# Editing a nanobody against a GIY-YIG domain protein

The target is a GIY-YIG domain-containing protein from Streptomycetaceae.

Target sequence: MTLGDQGGLGNYAEFKLSITQALGDQLAEHLAALTKAPLTAENLAKLPPLKGVYQLYRHGKLVYIGKADKSLPQRLSKHLRKLSGRENTDIDQITFTALSVDEDFNAVTPEELLIKKHQGDGEAPWNYNGFGINDPGRERDTTFFGPDHFDQLYPARLDWVIDGLPVGNVDLKSLLHIAKTNLPYTFRYAYYRDKKKVEFYAGFEIALATSEMTADEFFQLVSAQLPSPWQITVLPGYVVMYPEKLRSKSARKYYIEGESFPPDDLT

Starting nanobody, numbered sequentially rather than by an antibody scheme: EVQLVESGGGLVQPGRSLTLSCAASGFTFSRYTMGWYRQAPGKQRELVAAILGGVASYADSVKGRFTISRDNAKNSIYLQMNSLRPEDTALYYCAALGRRSSDLTYWGQGTQVTVSS

Modelled complex:
Amino acid sequence: MTLGDQGGLGNYAEFKLSITQALGDQLAEHLAALTKAPLTAENLAKLPPLKGVYQLYRHGKLVYIGKADKSLPQRLSKHLRKLSGRENTDIDQITFTALSVDEDFNAVTPEELLIKKHQGDGEAPWNYNGFGINDPGRERDTTFFGPDHFDQLYPARLDWVIDGLPVGNVDLKSLLHIAKTNLPYTFRYAYYRDKKKVEFYAGFEIALATSEMTADEFFQLVSAQLPSPWQITVLPGYVVMYPEKLRSKSARKYYIEGESFPPDDLT
Amino acid sequence: EVQLVESGGGLVQPGRSLTLSCAASGFTFSRYTMGWYRQAPGKQRELVAAILGGVASYADSVKGRFTISRDNAKNSIYLQMNSLRPEDTALYYCAALGRRSSDLTYWGQGTQVTVSS
Repeated sequence: MTLGDQGGLGNYAEFKLSITQALGDQLAEHLAALTKAPLTAENLAKLPPLKGVYQLYRHGKLVYIGKADKSLPQRLSKHLRKLSGRENTDIDQITFTALSVDEDFNAVTPEELLIKKHQGDGEAPWNYNGFGINDPGRERDTTFFGPDHFDQLYPARLDWVIDGLPVGNVDLKSLLHIAKTNLPYTFRYAYYRDKKKVEFYAGFEIALATSEMTADEFFQLVSAQLPSPWQITVLPGYVVMYPEKLRSKSARKYYIEGESFPPDDLT
Repeated sequence: EVQLVESGGGLVQPGRSLTLSCAASGFTFSRYTMGWYRQAPGKQRELVAAILGGVASYADSVKGRFTISRDNAKNSIYLQMNSLRPEDTALYYCAALGRRSSDLTYWGQGTQVTVSS
């Protein structure tokens, strides 16, 4: 034992332990040893309903690190539904791994450890590009979504088939509620949380011969029923409907009085 | 005075085609949902096809065989019926449904379509 060799005393030494690095390395090793499985309802039903961490892969590359506070299959099923409603995902090439984890560590969660470990490698782009947000809020409705935003890369599908529609004459209030429930992305419309004002829609009727149609057809049909200044706006990852003639920097499409318009045709 | 006048019905053999027409007058045609209904003997009237805002919908029993179209300049709608089957035999009605639930629905007198050998 010699003093001066890195400042140690014979009866004293520093023990420097990075618990976060050690735990992160161990979690990453366990996850890397797991076989990736396709993100499907069948595979998710095999998972125990336990809390833990998970990773999503697209074409075998890590795209997202997340946690389930209560149930791994429930959390991953929400992602499956979200991704199924998006363009360009290649849903058949989405795989996952999952690890049940005891979360007794109040200061640092297993998810944070994994994110920190992968942050320097440039992996998990969906952790940083808006994937976790379903409704950015009214103040984002008119703003710019950058080209690397999750919703710009994987926009909401307008060819999504809405089913469960009543055949025959149906009031617009009921129709909007069914569509909002069926769509795998946010459809936010005026008055939907106001029990009195939402009755405005009950005064309109639409005749349907089928129980299903695409979201594109549905929005065009609904816009035909509503008077000026009602407008449906398709944003990258969600759809809004308000009696407002607002223009959005990131709109993909507008529906007004039964016609659809590309984003730059409205002045 | 509102009028809806159907035409084009008749007797046809199975597998053949028929085009129904409906001429409308007495209301602002472009503001109404237009539809074709049919009623076979002893059955309830059913919606076969509807068109609003350029969006057409079809009953499952006719999807892929029937096509509804609308010409606002002529105040007319049409039903192209292809690959007709005996079960398509019915009295076919043109209807105009107003935008609001309080608006009146207007009906034509109907045109008979009979599909038999």

All structures and changes in binding described here are computed predictions, with nothing measured in the lab.

## 1. What does A50I/G98N do to the starting design?

Result: The pair is predicted to be strongly deleterious.

The nanobody's Ala50, in CDR2, grazes target Ala207 and Ala209, while Gly98, in CDR3, grazes target Glu205 and Gln225. With both enlarged, the nanobody has no reliable placement. Crowding is plausible, though either replacement could be responsible. The starting design remains the reference, the best so far and the basis for the next step.

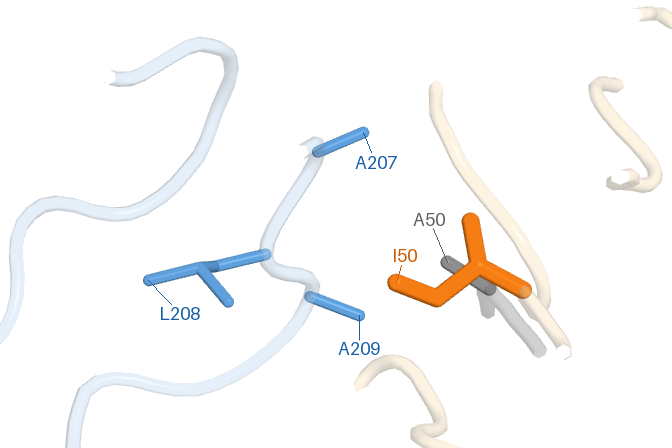
A50I beside target Ala207, Leu208 and Ala209, with the old side chain gray, the new one orange and target residues blue. In every panel, a dashed line is a polar contact in that particular model; a bond that most other predictions lack is treated as absent in the text.

## 2. How does S101M fare in CDR3?

Result: It is predicted to be neutral, so the reference stands.

Ser101 pairs its backbone with that of target Gly203, makes a further hydrogen bond there, and rests against target Glu205. Methionine keeps the pairing, loses the extra bond and spreads over target Gly203, Phe204 and Glu205. The added packing may offset the missing hydroxyl.

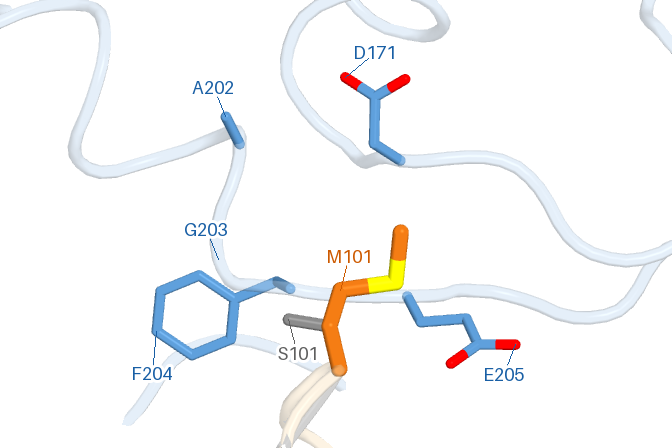
S101M with target Gly203, Phe204 and Glu205.

## 3. What follows from L52Q/R99L?

Result: Together they are expected to hurt badly, and neither is kept.

In the reference, CDR2's Leu52 lies against Leu221 and Ala224 on a target helix. CDR3's Arg99 leans on target Phe204 and hydrogen-bonds with Glu205 and Gln225. The edited complex is too uncertain to read. Polar glutamine may suit the hydrophobic helix face poorly, but this step cannot separate the replacements.

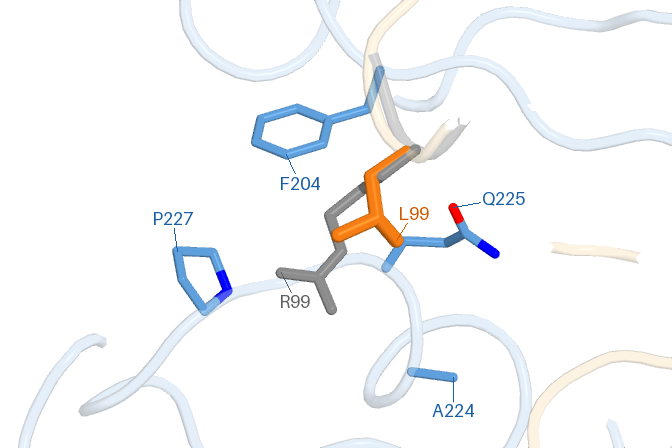
R99L near target Phe204, Ala224 and Gln225.

## 4. What if two glycines gain side chains, as in G53H/G98R?

Result: The predicted effect is highly deleterious.

Gly53 in CDR2 uses its backbone to hydrogen-bond with target Gln220, and the nanobody's Gly98 makes only light contact. No dependable binding geometry emerges afterward. Glycine permits backbone shapes that other residues resist, so either loop might be distorted.

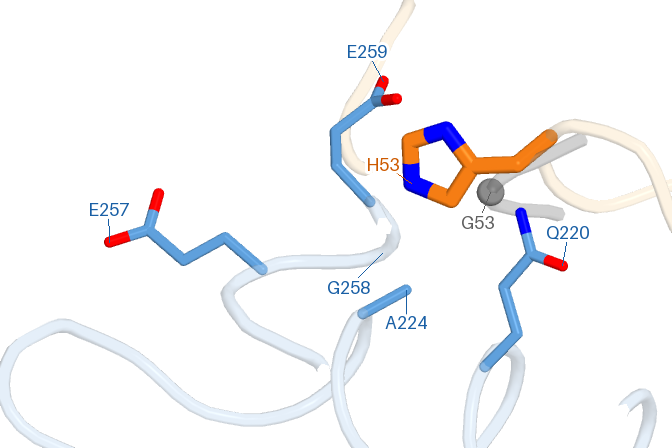
G53H near target Gln220, Ala224 and Glu257.

## 5. What is the effect of R99N?

Result: This replacement is expected to hurt.

Asn99 preserves the backbone pairing with target Glu205 and hydrogen-bonds to Gln225, but lacks arginine's packing against target Phe204 and Gln225. A short polar side chain may be a poor match beside the aromatic ring. A new bond from the nanobody's Ser101 to the backbone of target Ala202 does not make up the difference.

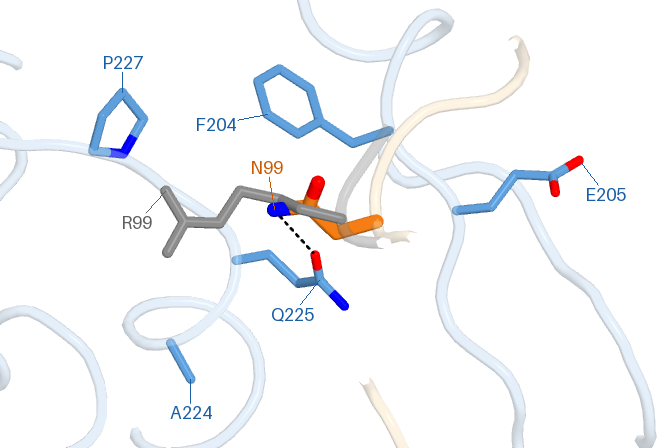
R99N with target Phe204, Glu205 and Gln225.

## 6. How does the nanobody respond to L52F/S101R?

Result: The combination is predicted to be severely deleterious.

Leu52's contact with the target helix and Ser101's bonds to target Gly203 give way to a complex that cannot be modelled with confidence. A rigid ring may fit poorly where leucine sits, although the arginine could also contribute.

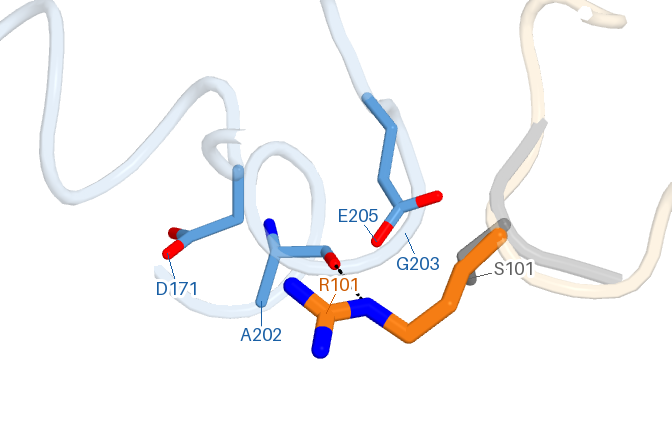
S101R near target Asp171, Gly203 and Glu205.

## 7. What does R99L do alone?

Result: It is expected to make little difference, and Arg99 stays.

Leu99 retains its backbone bonds to target Glu205 and Gln225 while giving up the packing on Phe204. That packing therefore looks dispensable, and asparagine's trouble in step 5 may instead be its polarity or the loss of its backbone's bond to Gln225. Suspicion for step 3 now falls mainly on L52Q.

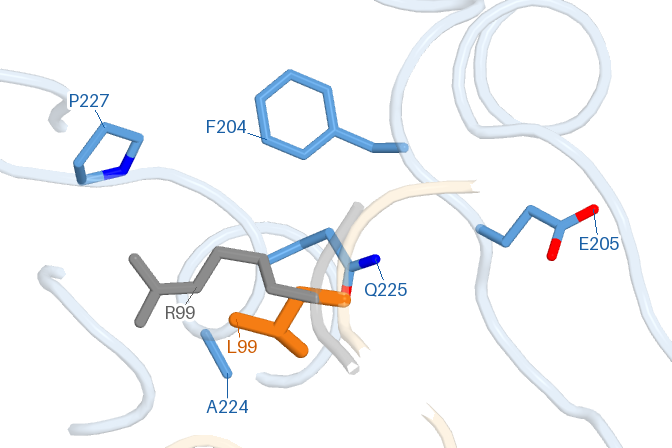
R99L with target Phe204, Glu205 and Gln225.

## 8. Where does A50L/Y58M lead in CDR2?

Result: The pair is predicted to be deleterious.

Leu50 settles against target Ala207, Leu208 and Ala209, making fuller contact than alanine. Met58, like the tyrosine before it, only brushes target Ala209 and Thr210. Meanwhile, the nanobody's Arg99 loses its backbone bond to target Gln225, so added bulk in one loop may shift another.

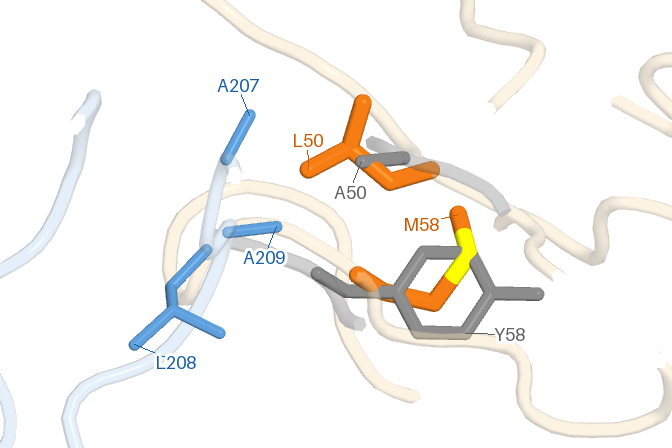
A50L/Y58M with target Ala207, Leu208 and Ala209.

## 9. What comes of G53H/Y58F?

Result: These replacements are expected to hurt greatly.

The variant has no trustworthy placement, leaving the fate of Gly53's bond to target Gln220 unknown. Y58F merely removes a hydroxyl from a peripheral residue. Histidine, shared with step 4, is the likelier cause, though it is not tested alone.

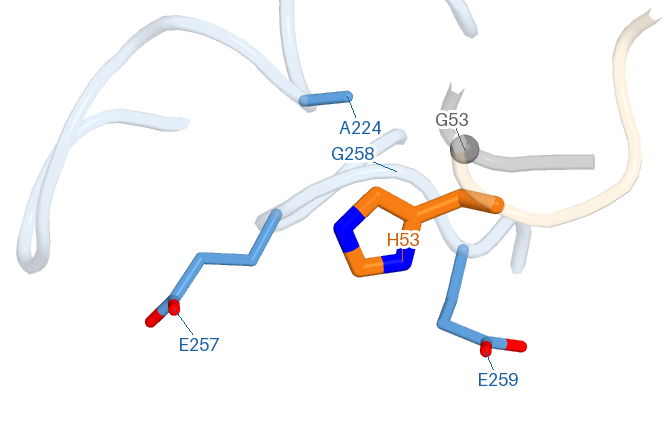
G53H near target Ala224, Glu257 and Gly258.

## 10. How does S101K compare with the reference?

Result: It is predicted to be beneficial and becomes the new reference.

Lys101 keeps the backbone pairing with target Gly203 and the packing on Glu205, and trades serine's extra bond for one to the backbone of target Ala202. Its reach, and a positive charge near acidic residues, may explain an advantage that methionine lacks. Arginine is also positive, but L52F obscures its effect in step 6.

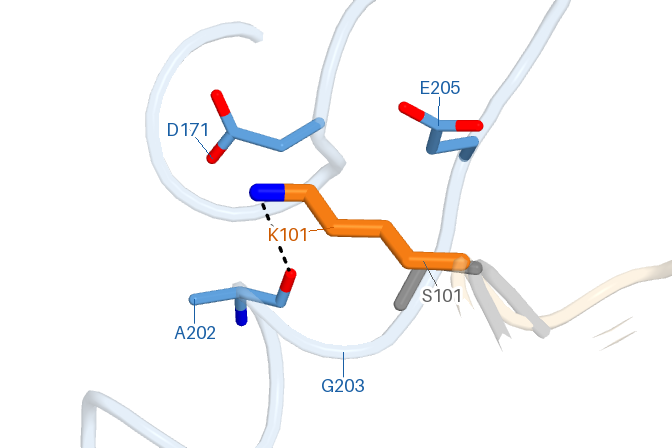
S101K with target Asp171, Ala202, Gly203 and Glu205.

## 11. What do the aspartates of T33D/Y58D bring?

Result: The predicted effect is neutral, and neither is carried forward.

In CDR1, Asp33 turns threonine's faint contact with target Gln225 into a hydrogen bond, while position 58 stays peripheral. Arg99 gains a bond to the backbone of target Ala224. However, Leu52 loses its packing on target Ala224 and Gln225, and Ser57 its bond to target Ala209. Gains and losses appear to cancel.

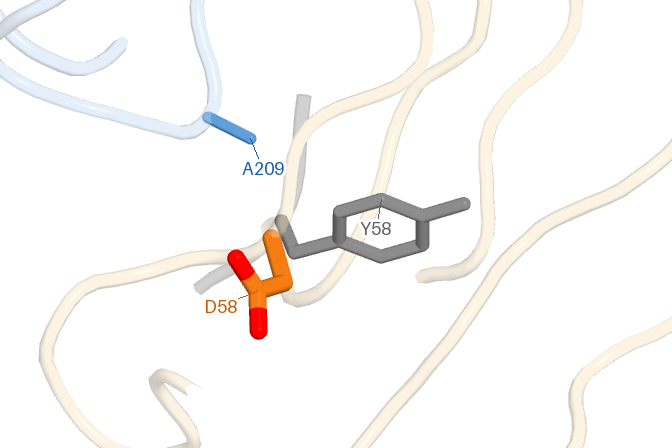
Y58D beside target Ala209.

## 12. What happens with S57L/R100Q?

Result: This step is predicted to be strongly deleterious.

In the reference, CDR2's Ser57 hydrogen-bonds to the backbone of target Ala209, and CDR3's Arg100 lies against target Phe204. The variant yields no convincing complex. Leucine's side chain cannot hydrogen-bond, and glutamine offers the ring a shorter, uncharged partner, so either change could matter.

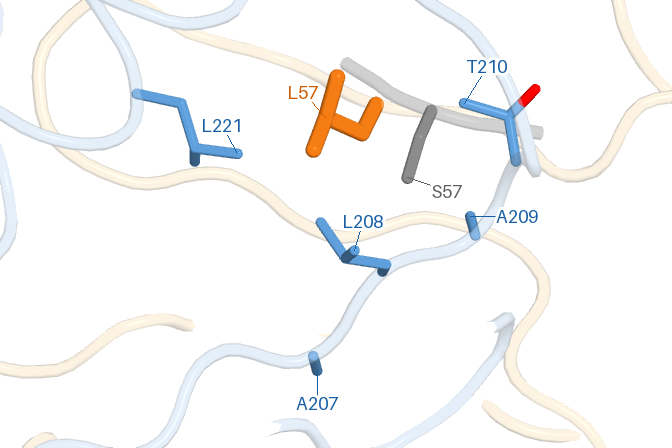
S57L near target Leu208, Ala209 and Thr210.

## 13. How does L97S/G98E play out in CDR3?

Result: It is expected to hurt.

Leu97 skims target Asn169 and Ala207, whereas serine makes no lasting contact. Glu98 grazes target Gln225 in place of glycine's light touch on Glu205. Repulsion from that target glutamate is possible, but such marginal contacts do not really explain the outcome.

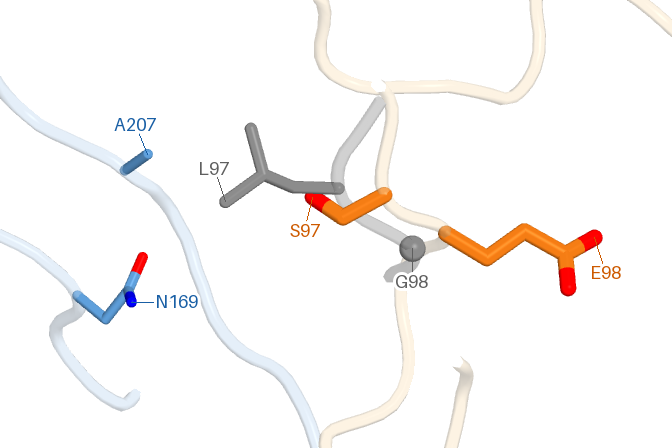
L97S/G98E with target Asn169 and Ala207.

## 14. What does S57Y change?

Result: The replacement is expected to hurt severely.

Tyr57 bonds to the backbone of target Ala207 rather than Ala209 and packs against Leu221, while framework Asp60 gains a bond to target Thr210. But Leu52 comes away from target Leu221 and Gln225, and Gly53 loses its bond to target Gln220. The large ring seems to make its contacts at its CDR2 neighbors' expense.

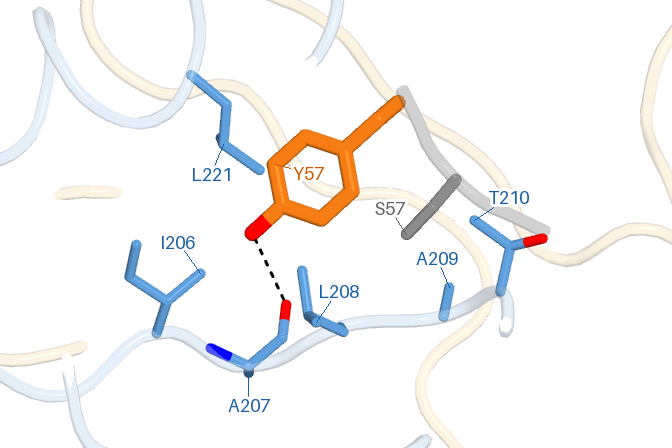
S57Y with target Ala207, Ala209 and Leu221.

## 15. What is the outcome of G53K/T105N?

Result: The pair is expected to help, and both join S101K in the reference.

Lys53 exchanges glycine's bond to target Gln220 for a salt bridge with target Glu257, and also packs on Ala224 and bonds to its backbone. Asn105 in CDR3, like the threonine it replaces, has no stable target contact. Lysine is thus the likelier contributor, perhaps because its flexible, charged chain reaches Glu257 as histidine cannot.

Nearby, Val55 shifts from target Glu217 to Gly258, and Asp60 bonds to target Thr210. Leu52 loses its packing on target Leu221, and Ser57 its bond to target Ala209.

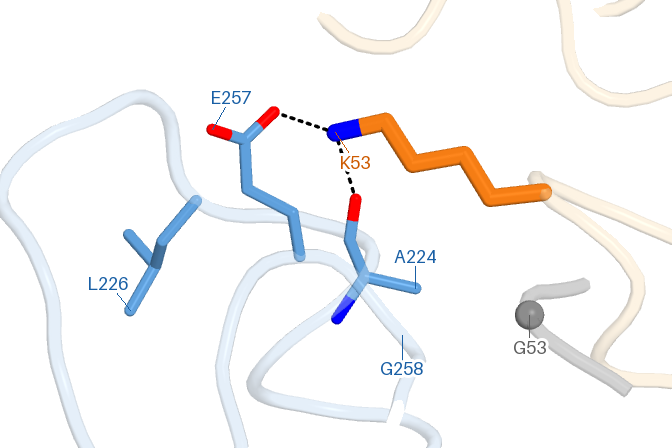
G53K with target Ala224, Glu257 and Gly258.

## 16. How does S57N/D103E fare?

Result: It is predicted to be beneficial, and the reference takes on both replacements.

Ser57 by now only brushes the target. Asn57 hydrogen-bonds to the backbone of target Ala207 and Ala209 and nestles against Leu208 and Leu221. Its amide can both donate and accept hydrogen bonds, which plausibly suits exposed backbone without tyrosine's bulk. CDR3 position 103 has no persistent contact before or after, though an indirect contribution remains possible.

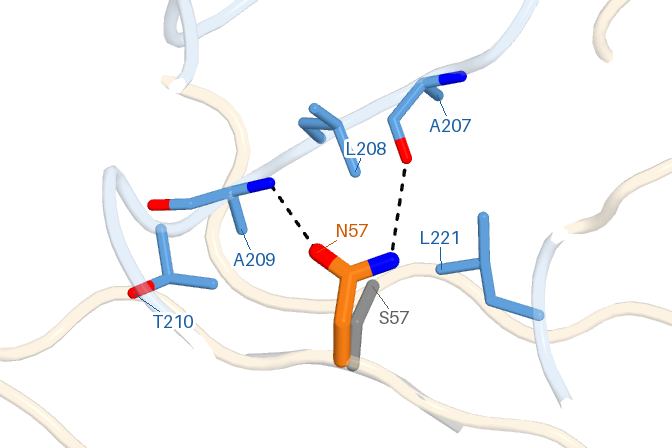
S57N with target Ala207, Leu208, Ala209 and Leu221.

## 17. What does N57S/R99Y do?

Result: The change is predicted to be highly deleterious, so the reference holds.

Returning to Ser57 removes asparagine's bonds and packing. Tyr99 keeps the backbone pairing with target Glu205 and gains contact with Phe204, but loses arginine's bond to the backbone of target Gln225. The losses at position 57 probably matter, although tyrosine may share responsibility.

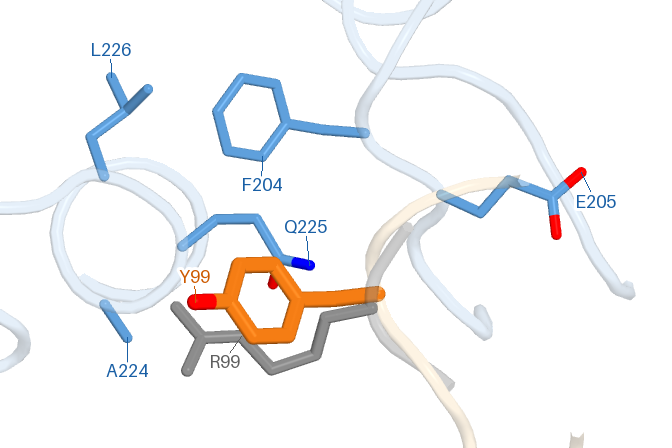
R99Y with target Phe204, Glu205 and Gln225.

## What this target wants from a binder

The best design comes from step 16 and carries G53K/S57N/S101K/D103E/T105N. It is predicted to be far better than the start, with a confidently modelled interface.

Final sequence: EVQLVESGGGLVQPGRSLTLSCAASGFTFSRYTMGWYRQAPGKQRELVAAILKGVANYADSVKGRFTISRDNAKNSIYLQMNSLRPEDTALYYCAALGRRKSELNYWGQGTQVTVSS

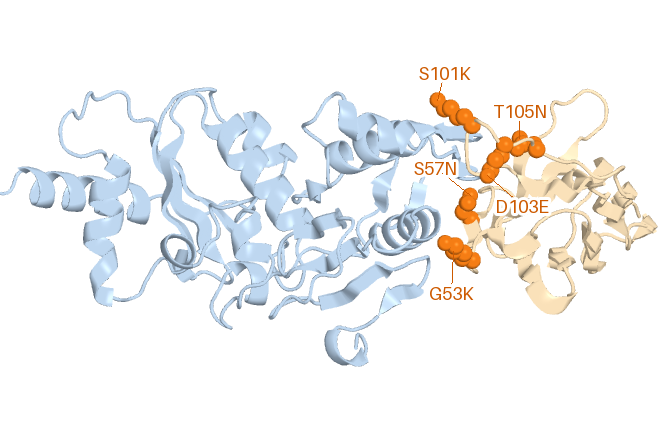
The final complex, with the target pale blue, the nanobody pale orange and side chains that differ from the start as orange spheres.

Along the target's Ala207 to Thr210 stretch, the predictions favor a compact amide at nanobody position 57, supported by hydrophobic packing from framework Leu47 and a hydrogen bond from Asp60. Against the target helix around Ala224, they favor the aliphatic Leu52 and Val55, with a long, positive side chain at 53 reaching target Glu257.

In CDR3, they favor backbone pairing between position 99 and target Glu205, Arg100 against target Phe204, and lysine at 101. That lysine is the only beneficial replacement tested alone, and in the final complex it retains its packing on Glu205 but not its earlier hydrogen bonds. Position 99 tolerates leucine as well as arginine in the starting design, while Glu103 and Asn105 may simply be passengers.

The predictions argue against tyrosine at 57 and asparagine at 99. Paired replacements also cast doubt on larger residues at 50 and 98, glutamine or phenylalanine at 52, histidine at 53 and leucine at 57. Overall, they favor polar groups that reach exposed target backbone or acidic side chains over added hydrophobic bulk.